# Side-chain requirements of a nanobody against GrlR

The site on GrlR, a negative regulator of type III secretion, posed a problem of mixed chemistry. Its β-strands presented glycines, hydroxyl groups and leucines side by side, with charged residues among them and in the adjoining loops. A binder had to cover nonpolar surface without stranding the polar groups nearby.

Target sequence: MKNGLYSLHVDLLDGRSGKGSGVALFRDGKILGGDAYLYYVGSYVVSGDSFKGEVTVTQHTPSPDANPLFGGQKEPVGVGVTGTSDGKSAVMTGTALVGKSSQLFRATLRWLAPAD

Starting nanobody: EVQLVESGGGLVQPGGSLRLSCAASGRTDDIQATAWYRQAPGKGRELVAGITFAGSIYYADSVKGRFTISRDNAKNTLYLQMNSLRPEDTAVYYCAAIRVVVPSVKGRTVDFYRYWGQGTLVTVSS

Folding the sequences together gives this model.
């Protein structure tokens, strides 16, 4: 996972319709990012082409969507993530335990700008 | 493969306590979340409590303040401490794990697997 600012596109995997797009900074084991409604703070560790991390997702703006990501929770939501990267792009998946069942998501990331 | 083995169920009077254990073995390094589910007679399976790899914890509203989930990563064991038990807590309790496999960046899908233990019966009755 190369240091940089990435675009982030999130889809739910559990058959629910729900999408998100935003940006995330990956730099020296730290994750900072956000979208129109949520911001993300976390960390990651790289092993070869893979990375694992943990991210806290918090609402900064109430969503008008019928099916907001993570159920529109005002409380911070912890998310475990696992991904692979080729230096230009990354794919990761995450698990959040919200509501009556877990939410699984896939995110695709594309490198946009350096962050050194 | 992930194998999950629950223990600690039994018969207890209302107001009593039980501690459930779930020992995990096999491919445990890809697990993103573990959880306790329960299924009462004639009901669907419901999430009771869960913990992510990130350490976030969830409790169903019906058990908040009474149940505590924890894990011992060295033993690959998930626990559920159940206090102030009520007859409505009577169910088969299942341990579950979510393992996620992320394909290469050129792959277009992400696979996940949900594993279940055999269940342990908890009966809360006078």
């Amino acid at each position: 996972m190369k240091n940089g600012l990435y675009s982030l596109h999130v889809d739910l995997l559990d058959g629910r319709s729900g999408k998100g797009s935003g940006v995330a900074l990956f730099r020296d084991g730290k994750i900072l990012g956000g979208d129109a409604y949520l911001y993300y703070v976390g960390s990651y560790v790289v092993s070869g082409d893979s990375f694992k991390g943990e991210v806290t997702v918090t609402q900064h703006t109430p969503s008008p969507d019928a099916n907001p990501l993570f159920g529109g929770q005002k409380e911070p939501v912890g998310v475990g993530v696992t991904g692979t990267s080729d230096g230009k792009s990354a794919v990761m998946t995450g698990t959040a335990l919200v509501g009556k069942s877990s939410q699984l998501f896939r995110a695709t990331l594309r490198w946009l700008a350096p962050a050194d | 493969e992930v194998q999950l083995v629950e223990s600690g169920g039994g018969l207890v009077q209302p107001g009593g306590s039980l501690r459930l254990s779930c020992a995990a073995s096999g491919r445990t390094d890809d697990i993103q979340a573990t959880a306790w589910y329960r299924q009462a007679p004639g009901k669907g399976r419901e999430l009771v409590a869960g913990i992510t790899f990130a350490g976030s914890i969830y409790y169903a509203d019906s058990v908040k303040g009474r149940f505590t989930i924890s894990r011992d990563n060295a033993k690959n064991t998930l626990y559920l401490q159940m206090n102030s038990l009520r007859p409505e807590d009577t169910a088969v309790y299942y341990c579950a794990a979510i393992r996620v496999v992320v394909p290469s960046v050129k792959g277009r899908t992400v696979d996940f697997y949900r594993y279940w233990g055999q269940g342990t019966l908890v009966t809360v009755s006078s």

All structures and binding effects described here were computed, and none was measured experimentally. Numbering is sequential along each chain and follows no antibody scheme. Residues belong to the nanobody unless assigned to the target.

## 1. A33R + F112P

In the starting design, A33 in CDR1 rested against target T95, and F112 in CDR3 against target L104. Replacing them with arginine and proline hurt predicted binding. No reliable complex emerged. Arginine may have crowded the strand, or proline may have distorted CDR3, but the two effects could not be separated.

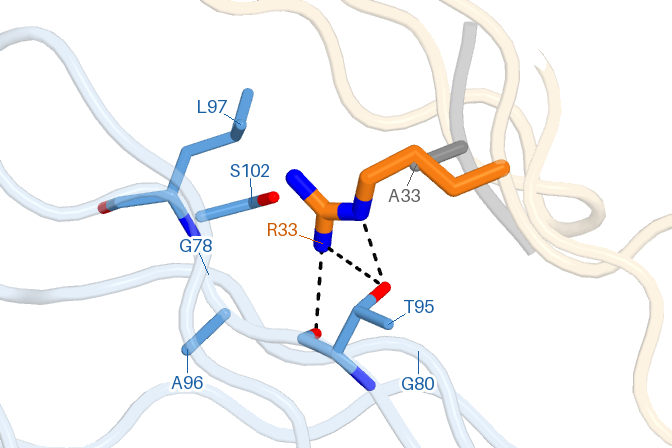
A33R near target T95, A96 and L97, with the old side chain gray, the new one orange and target residues blue. The close-ups each come from a single predicted structure, whose polar contacts are dashed; a bond that most other predictions lack is treated as absent in the text.

## 2. D30Y

D30 in CDR1 had no persistent contact with the target. Introducing tyrosine was predicted to lower binding. The mutant could not be placed with confidence, and no lost contact explained the decline.

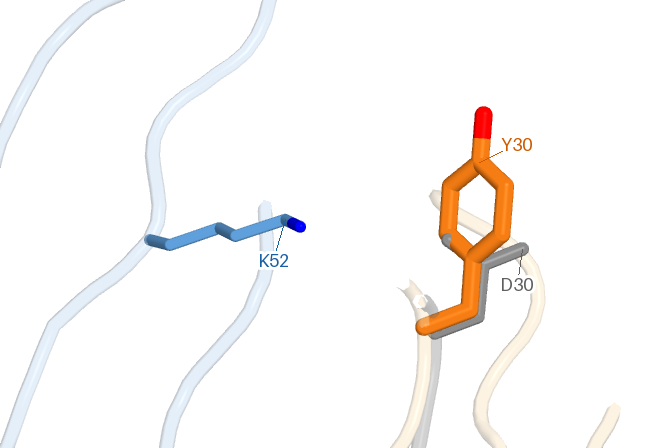
D30Y with target K52.

## 3. S56Q + Y58F

In CDR2, S56 lay against target G78, while Y58 covered target L97, V98 and G99 and hydrogen-bonded to the backbone of the last. The double mutant probably bound worse, according to the prediction. Its binding geometry was uncertain. Either the missing tyrosine hydroxyl or the longer side chain at 56 could have been responsible.

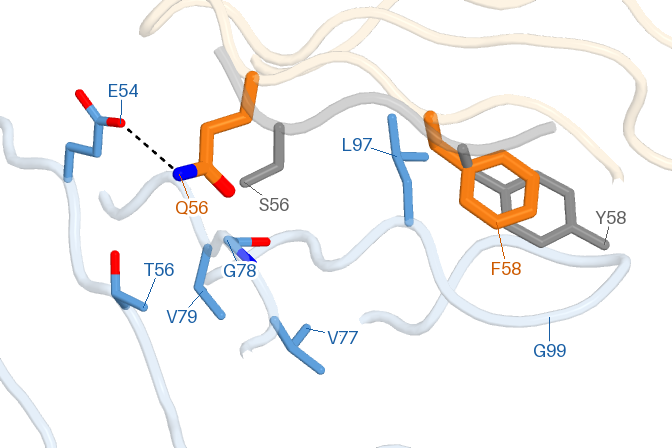
S56Q + Y58F with target E54, G78, L97 and G99.

## 4. F53Y + S56N

These CDR2 mutations added a hydroxyl to F53, which grazed target G53, and put an amide in place of S56, beside target G78. Predicted affinity was lower than for the starting design. Without a dependable model of the complex, the loss could not be traced to either mutation.

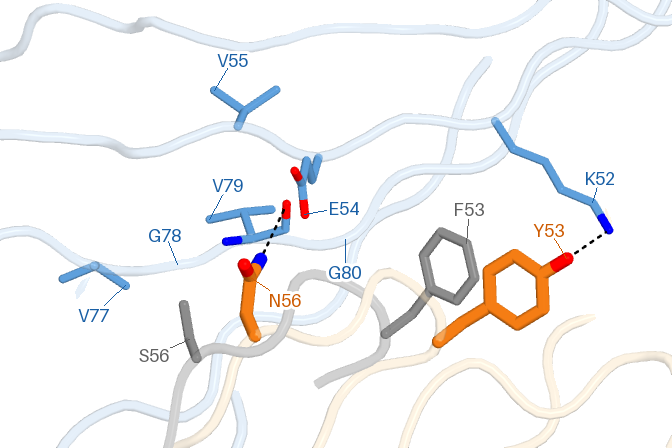
F53Y + S56N with target K52, E54, G78 and G80.

## 5. G50W

G50 in CDR2 made only glancing contact with target L97. Modelled binding after G50W was weaker. No convincing bound arrangement was found, possibly because a position occupied by glycine left no room for an indole. The starting sequence remained the best design so far.

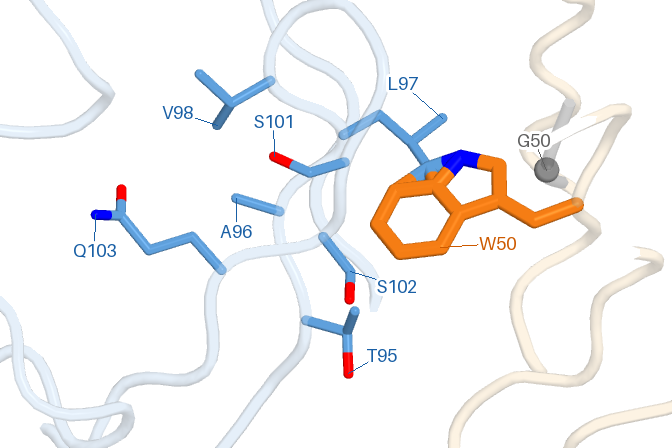
G50W with target T95, L97 and S102.

## 6. F112Y

This mutation added a hydroxyl to the CDR3 ring that lay on target L104. It helped predicted binding and was carried forward. Y112 kept that contact, reached target L13 and D14, and hydrogen-bonded to the backbone of the latter. Nanobody R114 also gained a salt bridge with target D14. Tyrosine probably suited this boundary between strand and loop because its ring could cover the leucines while its hydroxyl engaged exposed backbone.

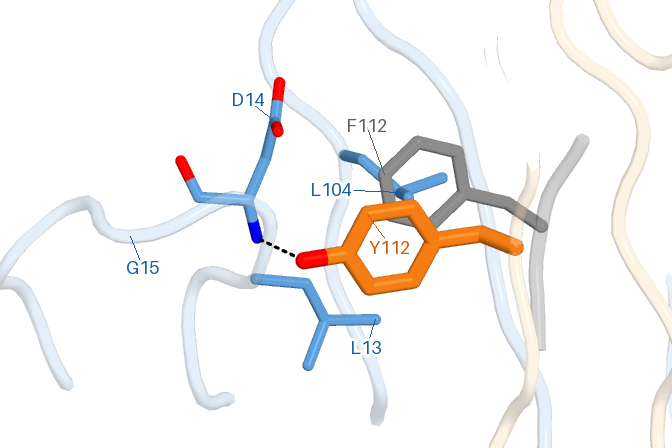
F112Y with target L13, D14, G15 and L104.

## 7. A33L + I98Q

A33 touched target T95, and I98 in CDR3 touched target L104. Introducing leucine and glutamine, respectively, was expected to lower binding relative to the F112Y design. The mutant's placement was unresolved. Both losing mutants at position 33 had enlarged the alanine, consistent with limited space, although here a polar amide beside the target leucine was an equally plausible cause.

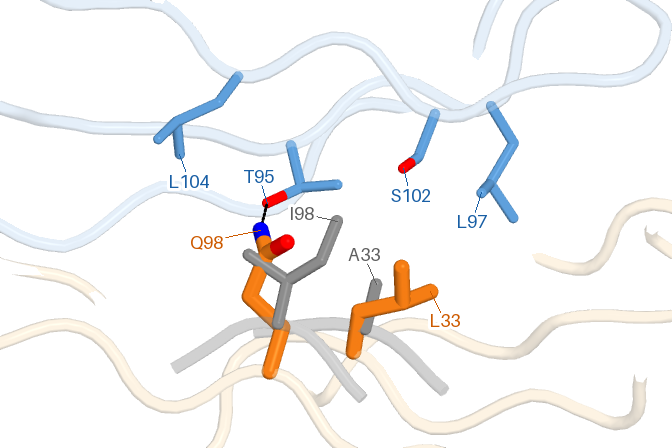
A33L + I98Q with target T95, L97, S102 and L104.

## 8. R114I

R114 in CDR3 formed a salt bridge with target D14 and a hydrogen bond with target S102. The isoleucine mutant was predicted to bind worse. It yielded no trustworthy complex, but a hydrocarbon side chain could supply neither interaction, which likely contributed.

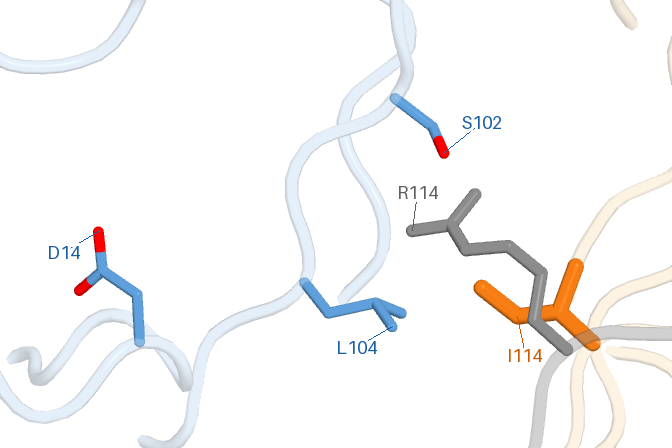
R114I with target D14, S102 and L104.

## 9. Q32H

Q32 in CDR1 lay over target G94 and hydrogen-bonded to target T82 and T95, as well as to the target backbone at T93 and T95. With histidine, computed affinity was similar to that of the best design so far, and glutamine was retained. H32 contacted target T82, T93 and G94 and kept a hydrogen bond to target T95, while V102 lost contact with target T82. Ring packing may have offset the lost polar interactions.

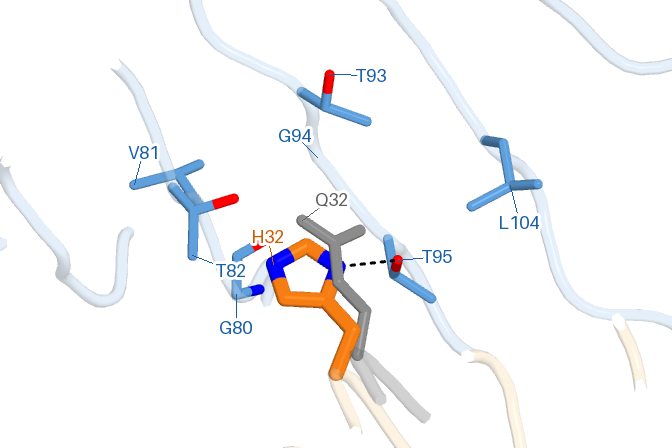
Q32H with target T82, T93, G94 and T95.

## 10. Y113K

Y113 in CDR3, unlike both its neighbors, had no steady partner on the target. Predicted binding after Y113K was about the same, and the mutation was not kept. Lysine also stayed clear of the target, which probably explained the tolerance, despite some shifts in the contacts of Q32, L47 and F53.

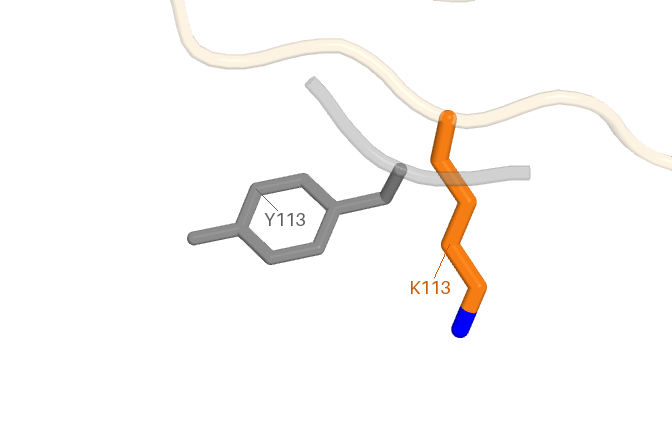
Y113K, with no target residue close enough to be drawn.

## 11. S104T

S104 in CDR3 brushed target T84. Threonine neither helped nor hurt computed binding appreciably, so serine stayed. T104 only skimmed target T84 and V91, suggesting that its extra methyl group buried little surface.

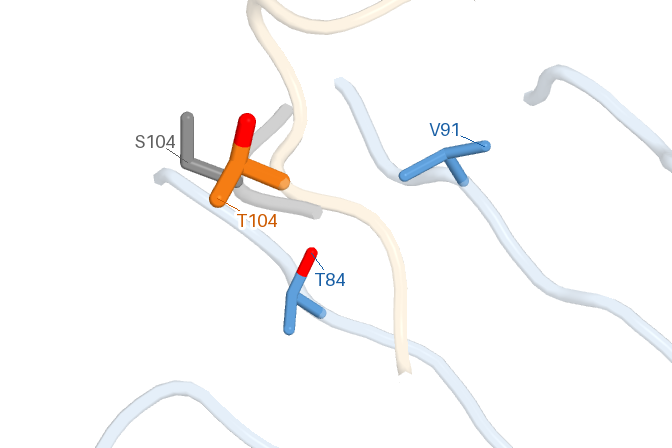
S104T with target T84 and V91.

## 12. Y58H

In the best design so far, Y58 leaned on target L97 and hydrogen-bonded to the backbone of target G99. Introducing histidine raised predicted binding, and Y58H was carried forward with F112Y. H58 lay along target L97, V98 and G99 and hydrogen-bonded to the target backbone at both L97 and G99. In the framework, Y37 gained a hydrogen bond to target S102, and E46 a salt bridge with target K100. The compact imidazole, able to donate and accept hydrogen bonds, may have matched this backbone better and let the framework settle closer.

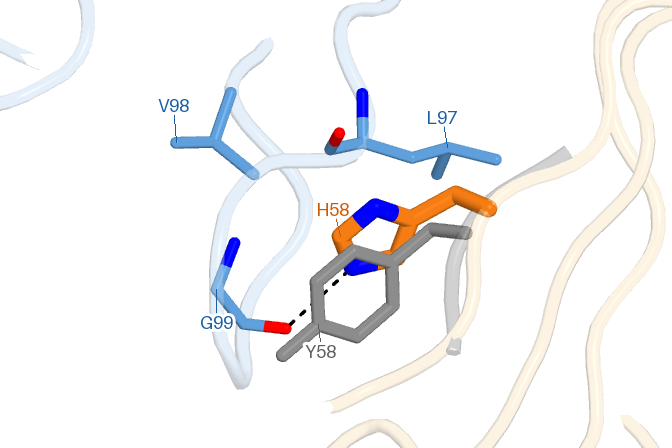
Y58H with target L97, V98 and G99.

## 13. G50Q

G50, still at the fringe of target L97, was changed to glutamine. This mutant was predicted to bind far worse, and no credible complex was obtained. Since a flexible polar side chain and a rigid aromatic one had both been unfavorable, lack of space was the simplest inference.

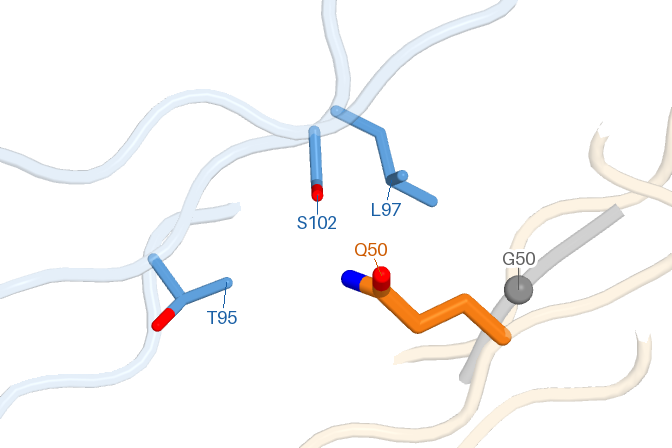
G50Q with target T95, L97 and S102.

## 14. S56G + R114Y

S56 now hydrogen-bonded to target E54, while R114 engaged target D14 and S102. With glycine and tyrosine in their places, modelled affinity was lower. G56 scarcely reached target E54. Y114 kept the hydrogen bond to target S102 and touched target L104, but the salt bridge was gone. Y112 also left target D14, bonding instead to the backbone of target L13. Weaker engagement of either acidic residue could have accounted for the loss.

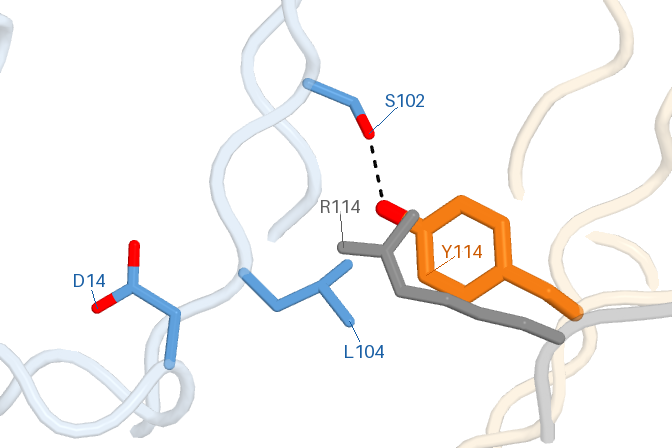
R114Y with target D14, S102 and L104.

## 15. V100I + R108N

In CDR3, V100 sat on target T93, and R108 lightly touched target R106. Predicted binding after V100I + R108N was stronger, and both mutations were kept. I100 spanned target T93 and L104, whereas N108 had no lasting contact. F53, S56 and P103 gained packing against target T82, G78 and V91, respectively, although Q32 and T52 lost hydrogen bonds. Isoleucine may have filled a nonpolar gap, or removing arginine may have eased repulsion from target R106. Neither mutation was tested alone.

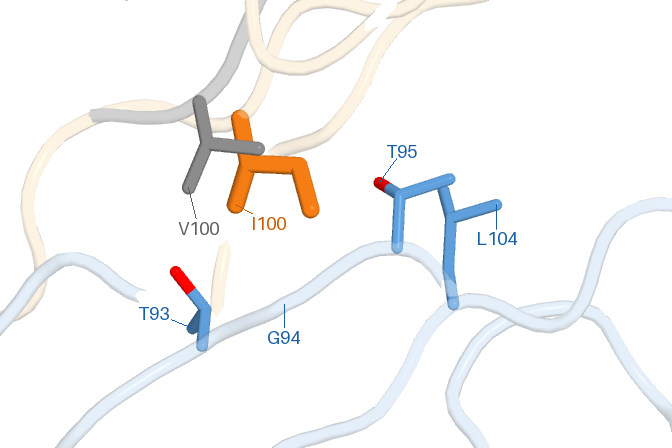
V100I with target T93, G94, T95 and L104.

## 16. Q32L

Q32 now hydrogen-bonded to target T82 and T93 and covered target G94. Replacing it with leucine greatly hurt predicted binding. L32 touched target T82 and G94 without hydrogen bonds, while A33 lost target T95 and F53 lost target V81 and T82. Leucine probably left the threonine hydroxyls without a partner, a role that glutamine and histidine could both fill.

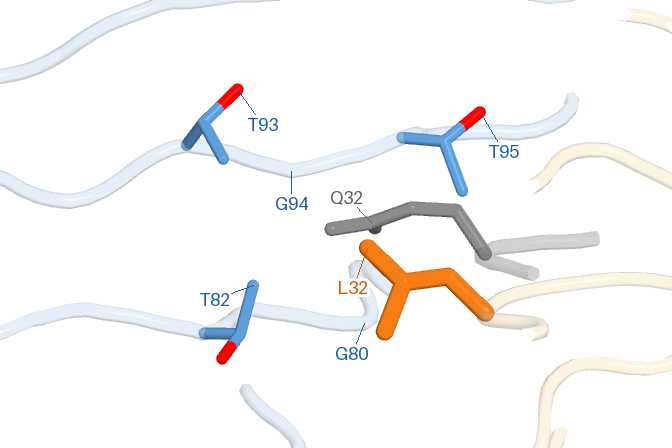
Q32L with target T82, T93, G94 and T95.

## 17. Q32L + Y113K

This mutant combined replacement of the threonine-bound Q32 with lysine at the noncontacting Y113. Introducing the pair sharply lowered computed binding. L32 lay against target T82, G94 and T95, again without hydrogen bonds, while A33 lost target T95 and I100 lost target L104. The single mutants pointed to leucine as the likely cause.

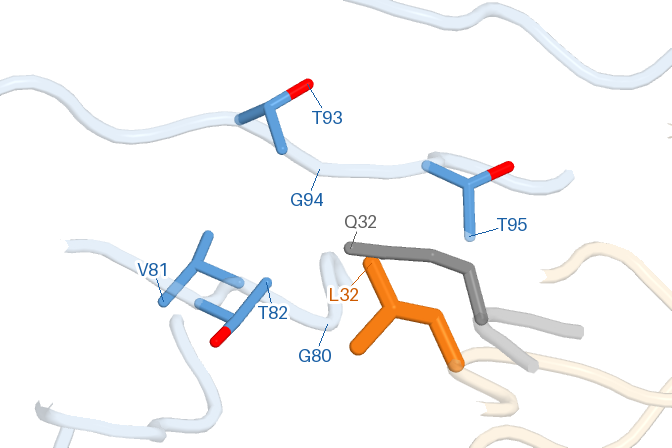
Q32L with target G80, V81, T82, T93, G94 and T95.

## 18. N108E

N108 in CDR3 had no stable target contact. The glutamate mutant was predicted to bind about equally and was not adopted. E108 only grazed target R106 and formed no salt bridge, so an opposite charge nearby was apparently insufficient.

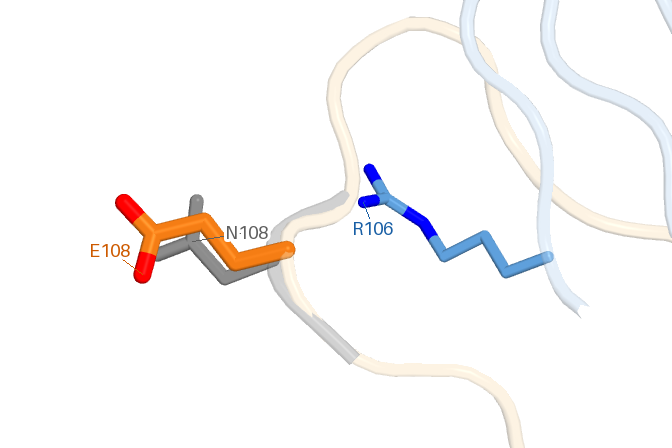
N108E with target R106.

## What the predictions favored

The best design overall carried Y58H + V100I + R108N + F112Y. It was predicted to bind far better than the starting nanobody, with moderate confidence in the modelled interface.

Final nanobody: EVQLVESGGGLVQPGGSLRLSCAASGRTDDIQATAWYRQAPGKGRELVAGITFAGSIHYADSVKGRFTISRDNAKNTLYLQMNSLRPEDTAVYYCAAIRIVVPSVKGNTVDYYRYWGQGTLVTVSS

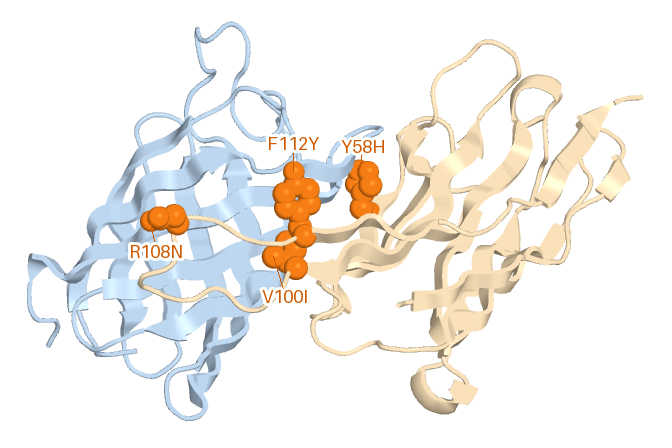
The final complex, with the target pale blue, the nanobody pale orange and side chains that differ from the start as orange spheres.

The predictions favored side chains that combined packing with hydrogen bonding: glutamine or histidine at 32 among the target threonines, histidine at 58 along the backbone of target L97 to G99, and tyrosine at 112 between target L13, D14 and L104. Nonpolar I98 and I100 covered target L104, while R114, S56 and E46 supplied polar partners for target D14, E54 and K100, respectively. Peripheral positions 104, 108 and 113 tolerated the substitutions tried.

The clearest things to avoid in these predictions were leucine at 32, a large side chain in place of G50, and loss of arginine at 114. D30Y was also unfavorable, for unclear reasons. Enlarging A33 or replacing S56 accompanied weaker predicted binding, though only in double mutants.